A tryptophan on a helix marks this binding site on bovine gamma-aminobutyric acid receptor-associated protein-like 2, where nonpolar side chains mix with lysines and arginines. Every structure and binding effect here comes from computation, not experiment.

Target: MKWMFKEDHSLEHRCVESAKIRAKYPDRVPVIVEKVSGSQIVDIDKRKYLVPSDITVAQFMWIIRKRIQLPSEKAIFLFVDKTVPQSSLTMGQLYEKEKDEDGFLYVAYSGENTFG

Starting minibinder, 68 residues: QQQQHHNAPFDWDEEDPEDELLIIMVIAFDRGMSVEEVIRILYDRVGDDEEMRRLARRFVRDYVRENQ

Predicted structure:
């Protein structure tokens, strides 16, 4: 998947920034949320999230659902590294397990239960 | 030292009022606070902003309905 956040910022800058954020907010994790390319779901208007590490993936998904206007029938699916994360994990557990080399956790969303 | 604004050009948006409202609400309910207590906390955060207060009430109602 092509991440606009990575297109907009060099690896070096992303590494420096994630380290600053983690030091300043040690009980939160930095998350980048972007739509899966080609998905018909509405684009979210904000992609940078500073998320408390002790909320669950399910709770974060609920927050994202409220940021996105979904048609009445639509589910939203979140993907980390092309897989659906366990909803019972905390965001801190997910972050440590799946964070990118740049120190951000990348989460894709789609209206379909498949990546791509 | 005084800074002009934020660390540029890579400004991390440290707050979006809507997102912080959702986050505060989720944490408060997770800690076992009542609907009334959660609404009070959200109102304290947004002050007299009627639009944000209406949004807070909607978020609380939706959360309770969807997470019972």
């Amino acid at each position: 998947m092509k991440w606009m956040f990575k297109e907009d910022h060099s690896l070096e800058h992303r590494c420096v920034e994630s380290a600053k954020i983690r030091a300043k907010y040690p009980d939160r994790v930095p998350v980048i949320v972007e739509k899966v390319s080609g998905s018909q779901i509405v684009d979210i208007d904000k992609r940078k999230y500073l998320v408390p590490s002790d909320i669950t993936v399910a709770q974060f998904m609920w927050i994202i659902r409220k940021r996105i206007q979904l048609p009445s029938e639509k589910a939203i699916f979140l993907f980390v590294d092309k897989t659906v994360p366990q909803s019972s994990l905390t965001m801190g557990q997910l972050y440590e397990k799946e964070k990118d080399e740049d120190g951000f956790l990348y989460v894709a969303y789609s209206g379909e239960n498949t990546f791509g | 030292q005084q800074q002009q604004h934020h660390n540029a050009p890579f400004d991390w948006d440290e707050e979006d009022p809507e997102d912080e409202l959702l986050i505060i609400m989720v944490i408060a309910f997770d800690r076992g606070m009542s609907v009334e207590e959660v609404i009070r906390i959200l109102y304290d955060r947004v002050g007299d902003d009627e639009e944000m207060r209406r949004l807070a009430r909607r978020f609380v109602r939706d959360y309770v309905r969807e997470n019972q």

The binder lays its first helix across target P52, I63 and that tryptophan, W62. Its third helix also reaches W62, while its leading loop visits target I21, L50 and F104. Each design makes swaps in the incumbent, the best binder so far.

Binder D30, in the first helix, grazes target Q59. Would skipping D to L at position 30 mean missing a better binder?

Prediction: No, it binds about the same. Leucine rests against target D54, a charged partner that probably offers it little.

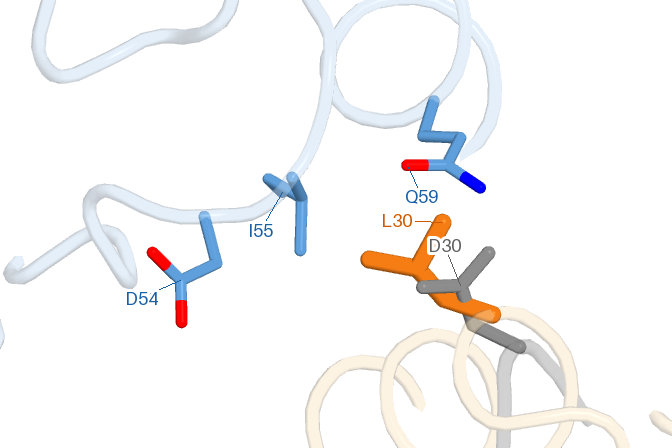
D to L at position 30, old side chain gray and new orange, with target D54, I55 and Q59 in blue. In every panel, a dashed line is a polar contact in that particular model; the text goes by what most predictions agree on, which may be fewer bonds.

In the first helix, V26 contacts target Q59, W62 and I63, I27 meets target P52, and D30 grazes target Q59. What is the net effect of V to I at position 26, I to L at 27 and D to N at 30?

Prediction: A large gain in binding, making this the incumbent. Both nonpolar replacements reach target I55, while binder N30 and Y63 hydrogen-bond to target Q59. Better fit and polar pairing may both contribute, but no swap is isolated.

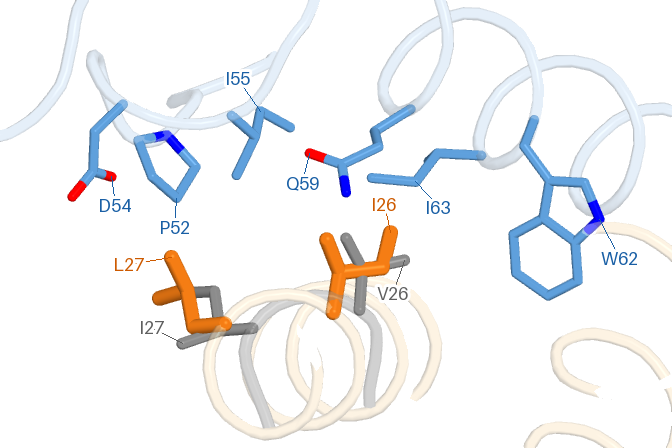
V to I at position 26 and I to L at 27, with target P52, I55, Q59 and I63.

Loop residue E15 bonds to target K46 and the L50 backbone, binder L27 covers target P52 and I55, and third-helix F59 skims target W62. How do E to M at position 15, L to N at 27 and F to L at 59 affect the bound state?

Prediction: It is greatly destabilised. M15 touches target L50, L59 still skims W62, and N27 keeps P52 but loses I55. A polar amide on that nonpolar patch is a plausible cause.

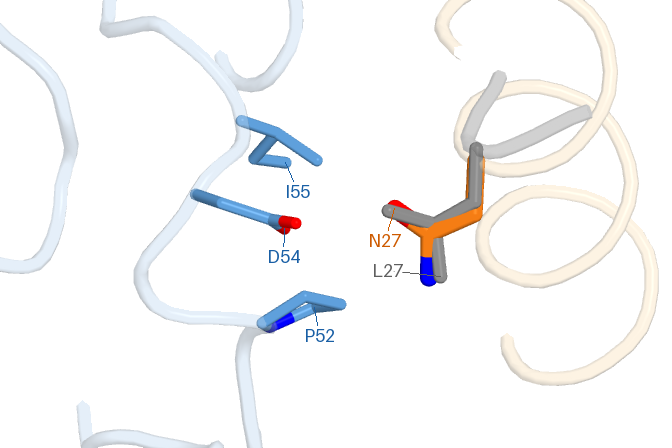
L to N at position 27, with target P52, D54 and I55.

Loop residue F10 touches target F5, H9 and E17, binder W12 fills the target's I21, L50 and F104 pocket, and first-helix I23 meets target R28 and P52. Would omitting F to W at position 10, W to Y at 12 and I to E at 23 forfeit a better binder?

Prediction: No, binding declines. W10 takes the pocket, Y12 lies toward target Y25, and E23 pairs with R28, which loses its bridge to binder E20. Either the rearranged loop or a charge beside P52 could be responsible.

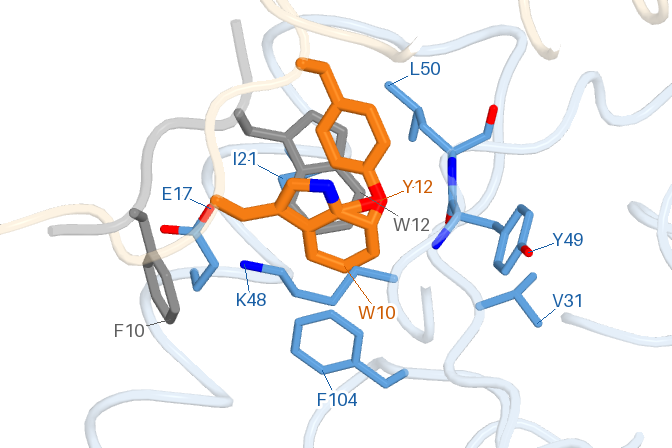
W to Y at position 12 and F to W at 10, overlaid near target I21, L50 and F104.

Among the binder's loop residues, F10 touches target F5, H9 and E17, D16 meets target K46 and R67, and N67 brushes target W62. What is the net effect of F to Y at position 10, D to Q at 16 and N to Y at 67?

Prediction: A slight loss in binding. Y10 hydrogen-bonds to target K48 and Y67 to target T56. Neutral Q16 gives up the salt bridge to R67, which may outweigh those additions.

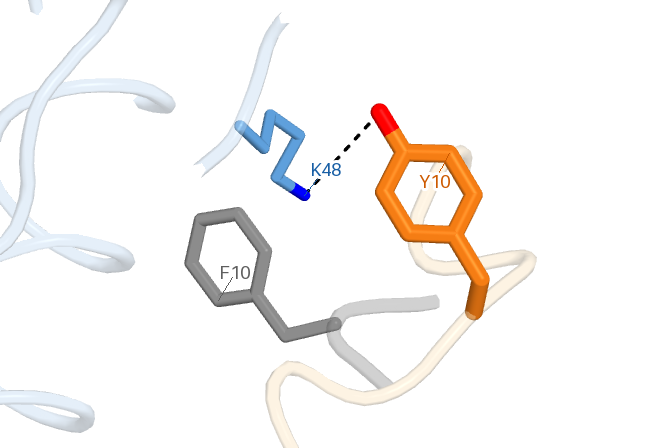
F to Y at position 10, overlaid near target K48.

First-helix D19 forms salt bridges with target K46 and R67, as third-helix D62 does with target K66. How does the bound state respond to D to T at position 19 and D to E at 62?

Prediction: It is stabilised, and this design becomes the incumbent. T19 nestles against target K46 and Y49, E62 keeps its bridge, and binder E18 pairs with R67. Threonine may suit the aromatic neighbour better than a carboxylate, though either swap could matter.

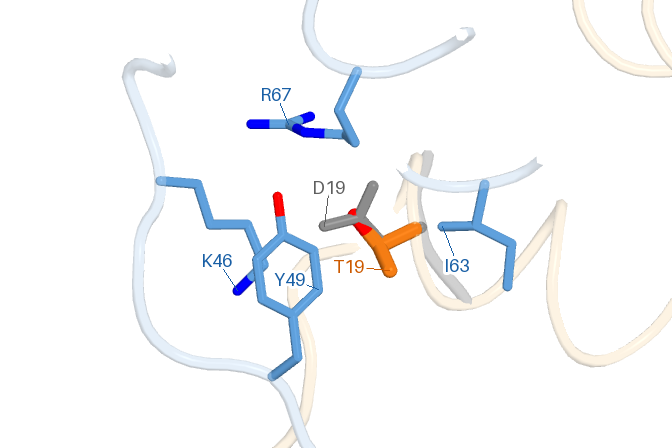
D to T at position 19, with target K46, Y49 and R67.

In the loop, H6 brushes target H13, W12 fills the pocket, and E14 skims target Y25 and L50. Would dropping H to Y at position 6, W to L at 12 and E to W at 14 mean missing an improvement?

Prediction: No, binding is similar. The pose shifts, with Y6 bonding to H13, L12 moving to target H9 and E17, and W14 entering the pocket. One tryptophan may be standing in for another.

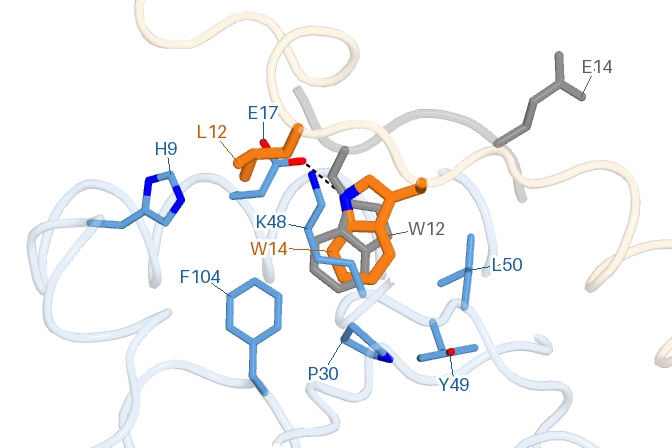
W to L at position 12 and E to W at 14, with target H9, E17, L50 and F104.

Loop residue A8 grazes target D8 and H9, while binder F10 lies against target F5 and H9. What comes of A to L at position 8 and F to Y at 10?

Prediction: No net effect on binding. L8 finds no lasting partner and Y10 only skims target E17, suggesting the old contacts add little.

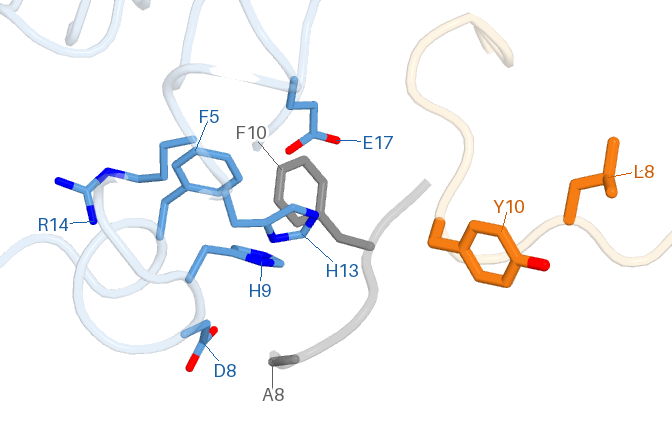
F to Y at position 10 and A to L at 8, with target F5, H9 and E17.

Loop residue N7 has only glancing contact with target H13. How does N to Q at position 7 affect the bound state?

Prediction: Its stability is essentially unaltered. The longer amide holds nothing consistently, as might be expected at the interface's fringe.

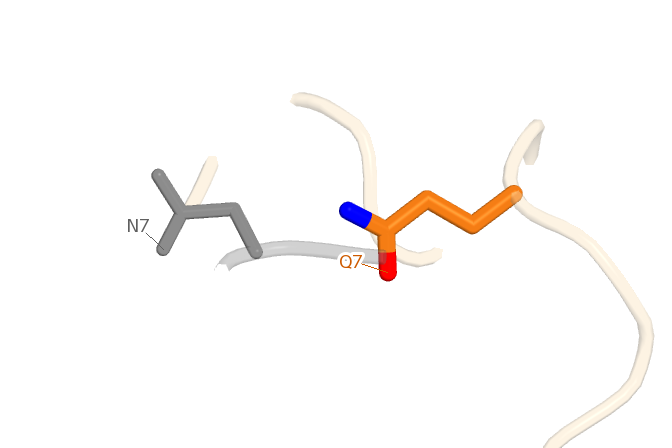
N to Q at position 7, overlaid, with no target residue near enough to draw.

Loop residue H5 has no regular partner, and binder N7 brushes target H13. Would passing over H to N at position 5 and N to L at 7 cost a better binder?

Prediction: No, it binds much the same. N5 grazes H13, and L7 bonds to it through its backbone, which needs no particular side chain.

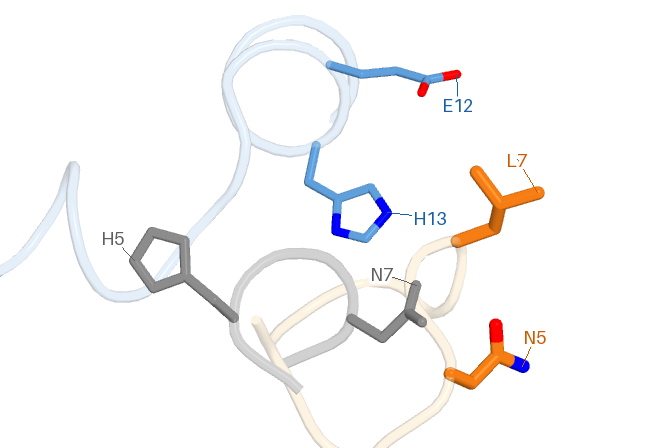
N to L at position 7 and H to N at 5, overlaid near target E12 and H13.

Binder E15 pairs with target K46 and hydrogen-bonds to the L50 backbone. What is the net effect of E to I at position 15?

Prediction: Binding hardly changes. Isoleucine loses both links, so they appear dispensable, or new backbone bonds to target K20 and K48 compensate.

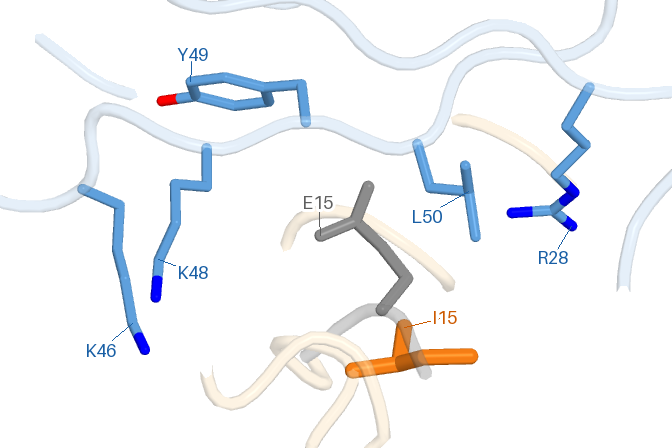
E to I at position 15, with target K46, Y49 and L50.

Binder W12 fills the pocket, its neighbour D13 pairs with target K24, and third-helix E66 bonds to target W62 and K66. How does the bound state fare with W to M at position 12, D to T at 13 and E to Y at 66?

Prediction: It is about as stable, in a shifted pose. M12 touches target I21, K24, Y25 and L50, T13 disengages, and Y66 leans on W62. New packing may offset the lost salt bridges.

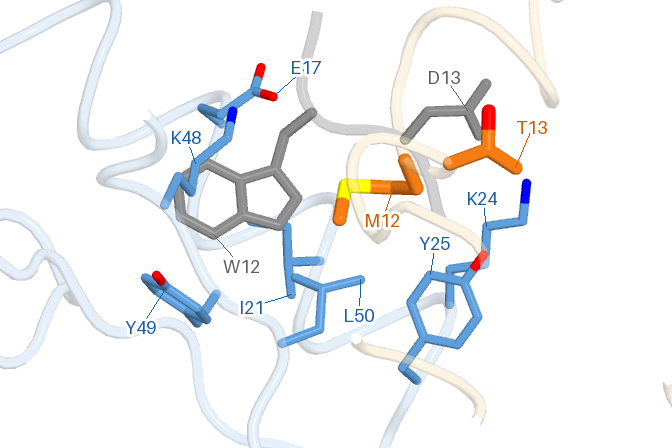
W to M at position 12 and D to T at 13, with target I21, K24, Y25 and L50.

Binder H6 brushes target H13, E15 holds target K46 and L50, and first-helix L22 sits against target W62, I63 and K66. Would discarding H to S at position 6, E to W at 15 and L to Y at 22 sacrifice a better binder?

Prediction: No, binding declines sharply. S6 lacks a partner, W15 covers target Y49, L50 and V51, and binder W12 loses some pocket contacts. Y22 loses I63, so excess bulk at 15 or 22 is a possible cause.

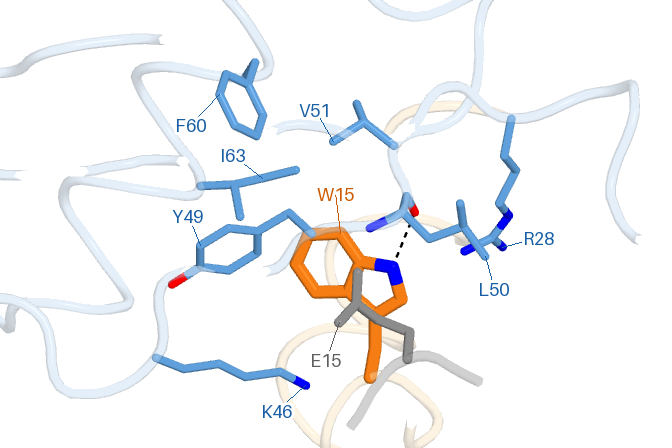
E to W at position 15, with target Y49, L50 and V51.

Binder H6 grazes target H13, and T19 rests on target K46 and Y49. What is the net result of H to N at position 6 and T to W at 19?

Prediction: No appreciable change in binding. The N6 backbone bonds to H13, and W19 reaches target Y49, I63 and I64. Contacts lost by binder W12 and D13 may cancel any benefit.

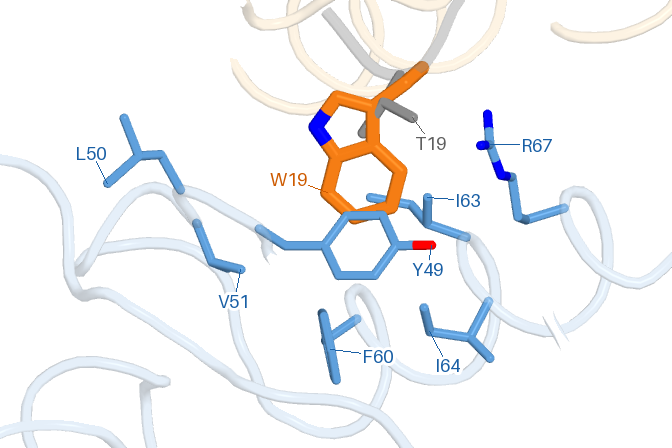
T to W at position 19, with target Y49, I63 and I64.

Binder E15 still links target K46 and the L50 backbone. What does E to V at position 15 do to the bound state?

Prediction: Its stability is about unchanged. Valine, like isoleucine, makes no persistent contact, again suggesting this charge is optional.

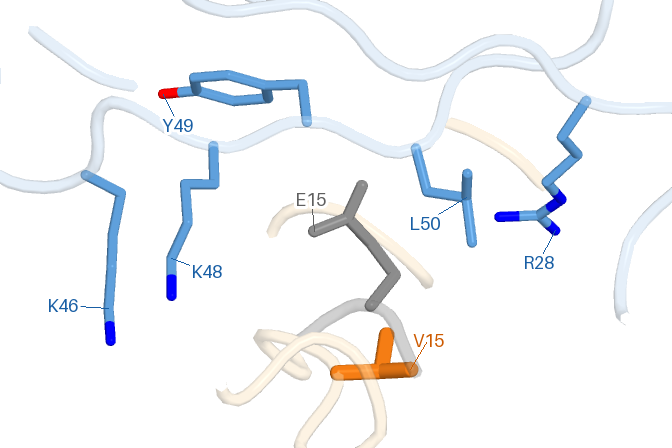
E to V at position 15, with target K46, Y49 and L50.

Binder W12 lies among target I21, P30, I32, K48, Y49, L50 and F104. Would dropping W to K at position 12 mean missing a better binder?

Prediction: Yes, it binds better and becomes the incumbent. Lysine merely grazes K48, and the contacts do not explain the gain.

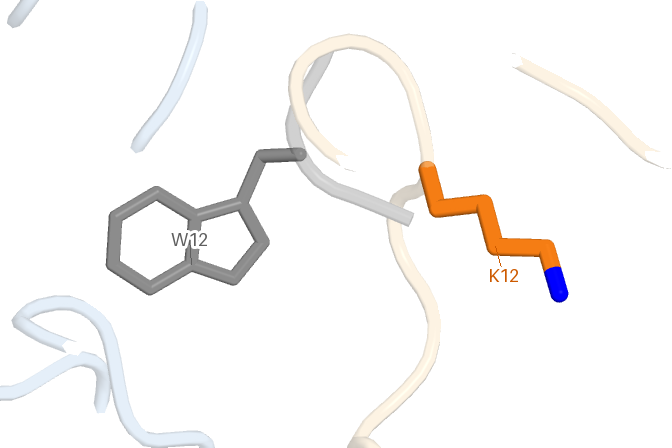
W to K at position 12, overlaid, with no target residue near enough to draw.

That design is the best overall, carrying K12, T19, I26, L27, N30 and E62. Its interface is modelled with confidence, and it is predicted to bind far better than the start.

Final design: QQQQHHNAPFDKDEEDPETELLIIMILAFNRGMSVEEVIRILYDRVGDDEEMRRLARRFVREYVRENQ

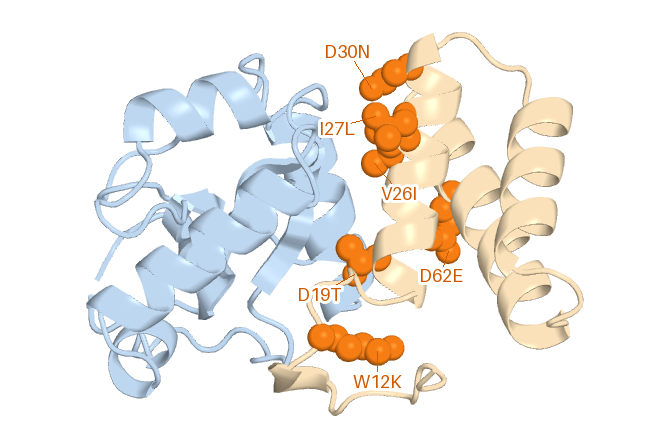
The final complex, target pale blue and binder pale orange, with side chains changed from the start as orange spheres.

What does this target want from a binder?

The predictions favor a helix with a nonpolar face: binder L22, I23, M25, I26 and L27 covering target P52, I55, W62 and I63. Beside it, binder N30 and Y63 hydrogen-bond to target Q59, and a neutral T19 meets target Y49. Acidic side chains at binder positions 16, 18, 20, 62 and 66 complement the target's R28, K46, K66 and R67.

The leading loop tolerates many swaps, and lysine is favored at 12 over the pocket-filling tryptophan. The predictions discourage designs with asparagine at 27, glutamate at 23, or aromatics at both 15 and 22, though each comes with other swaps that may share the blame.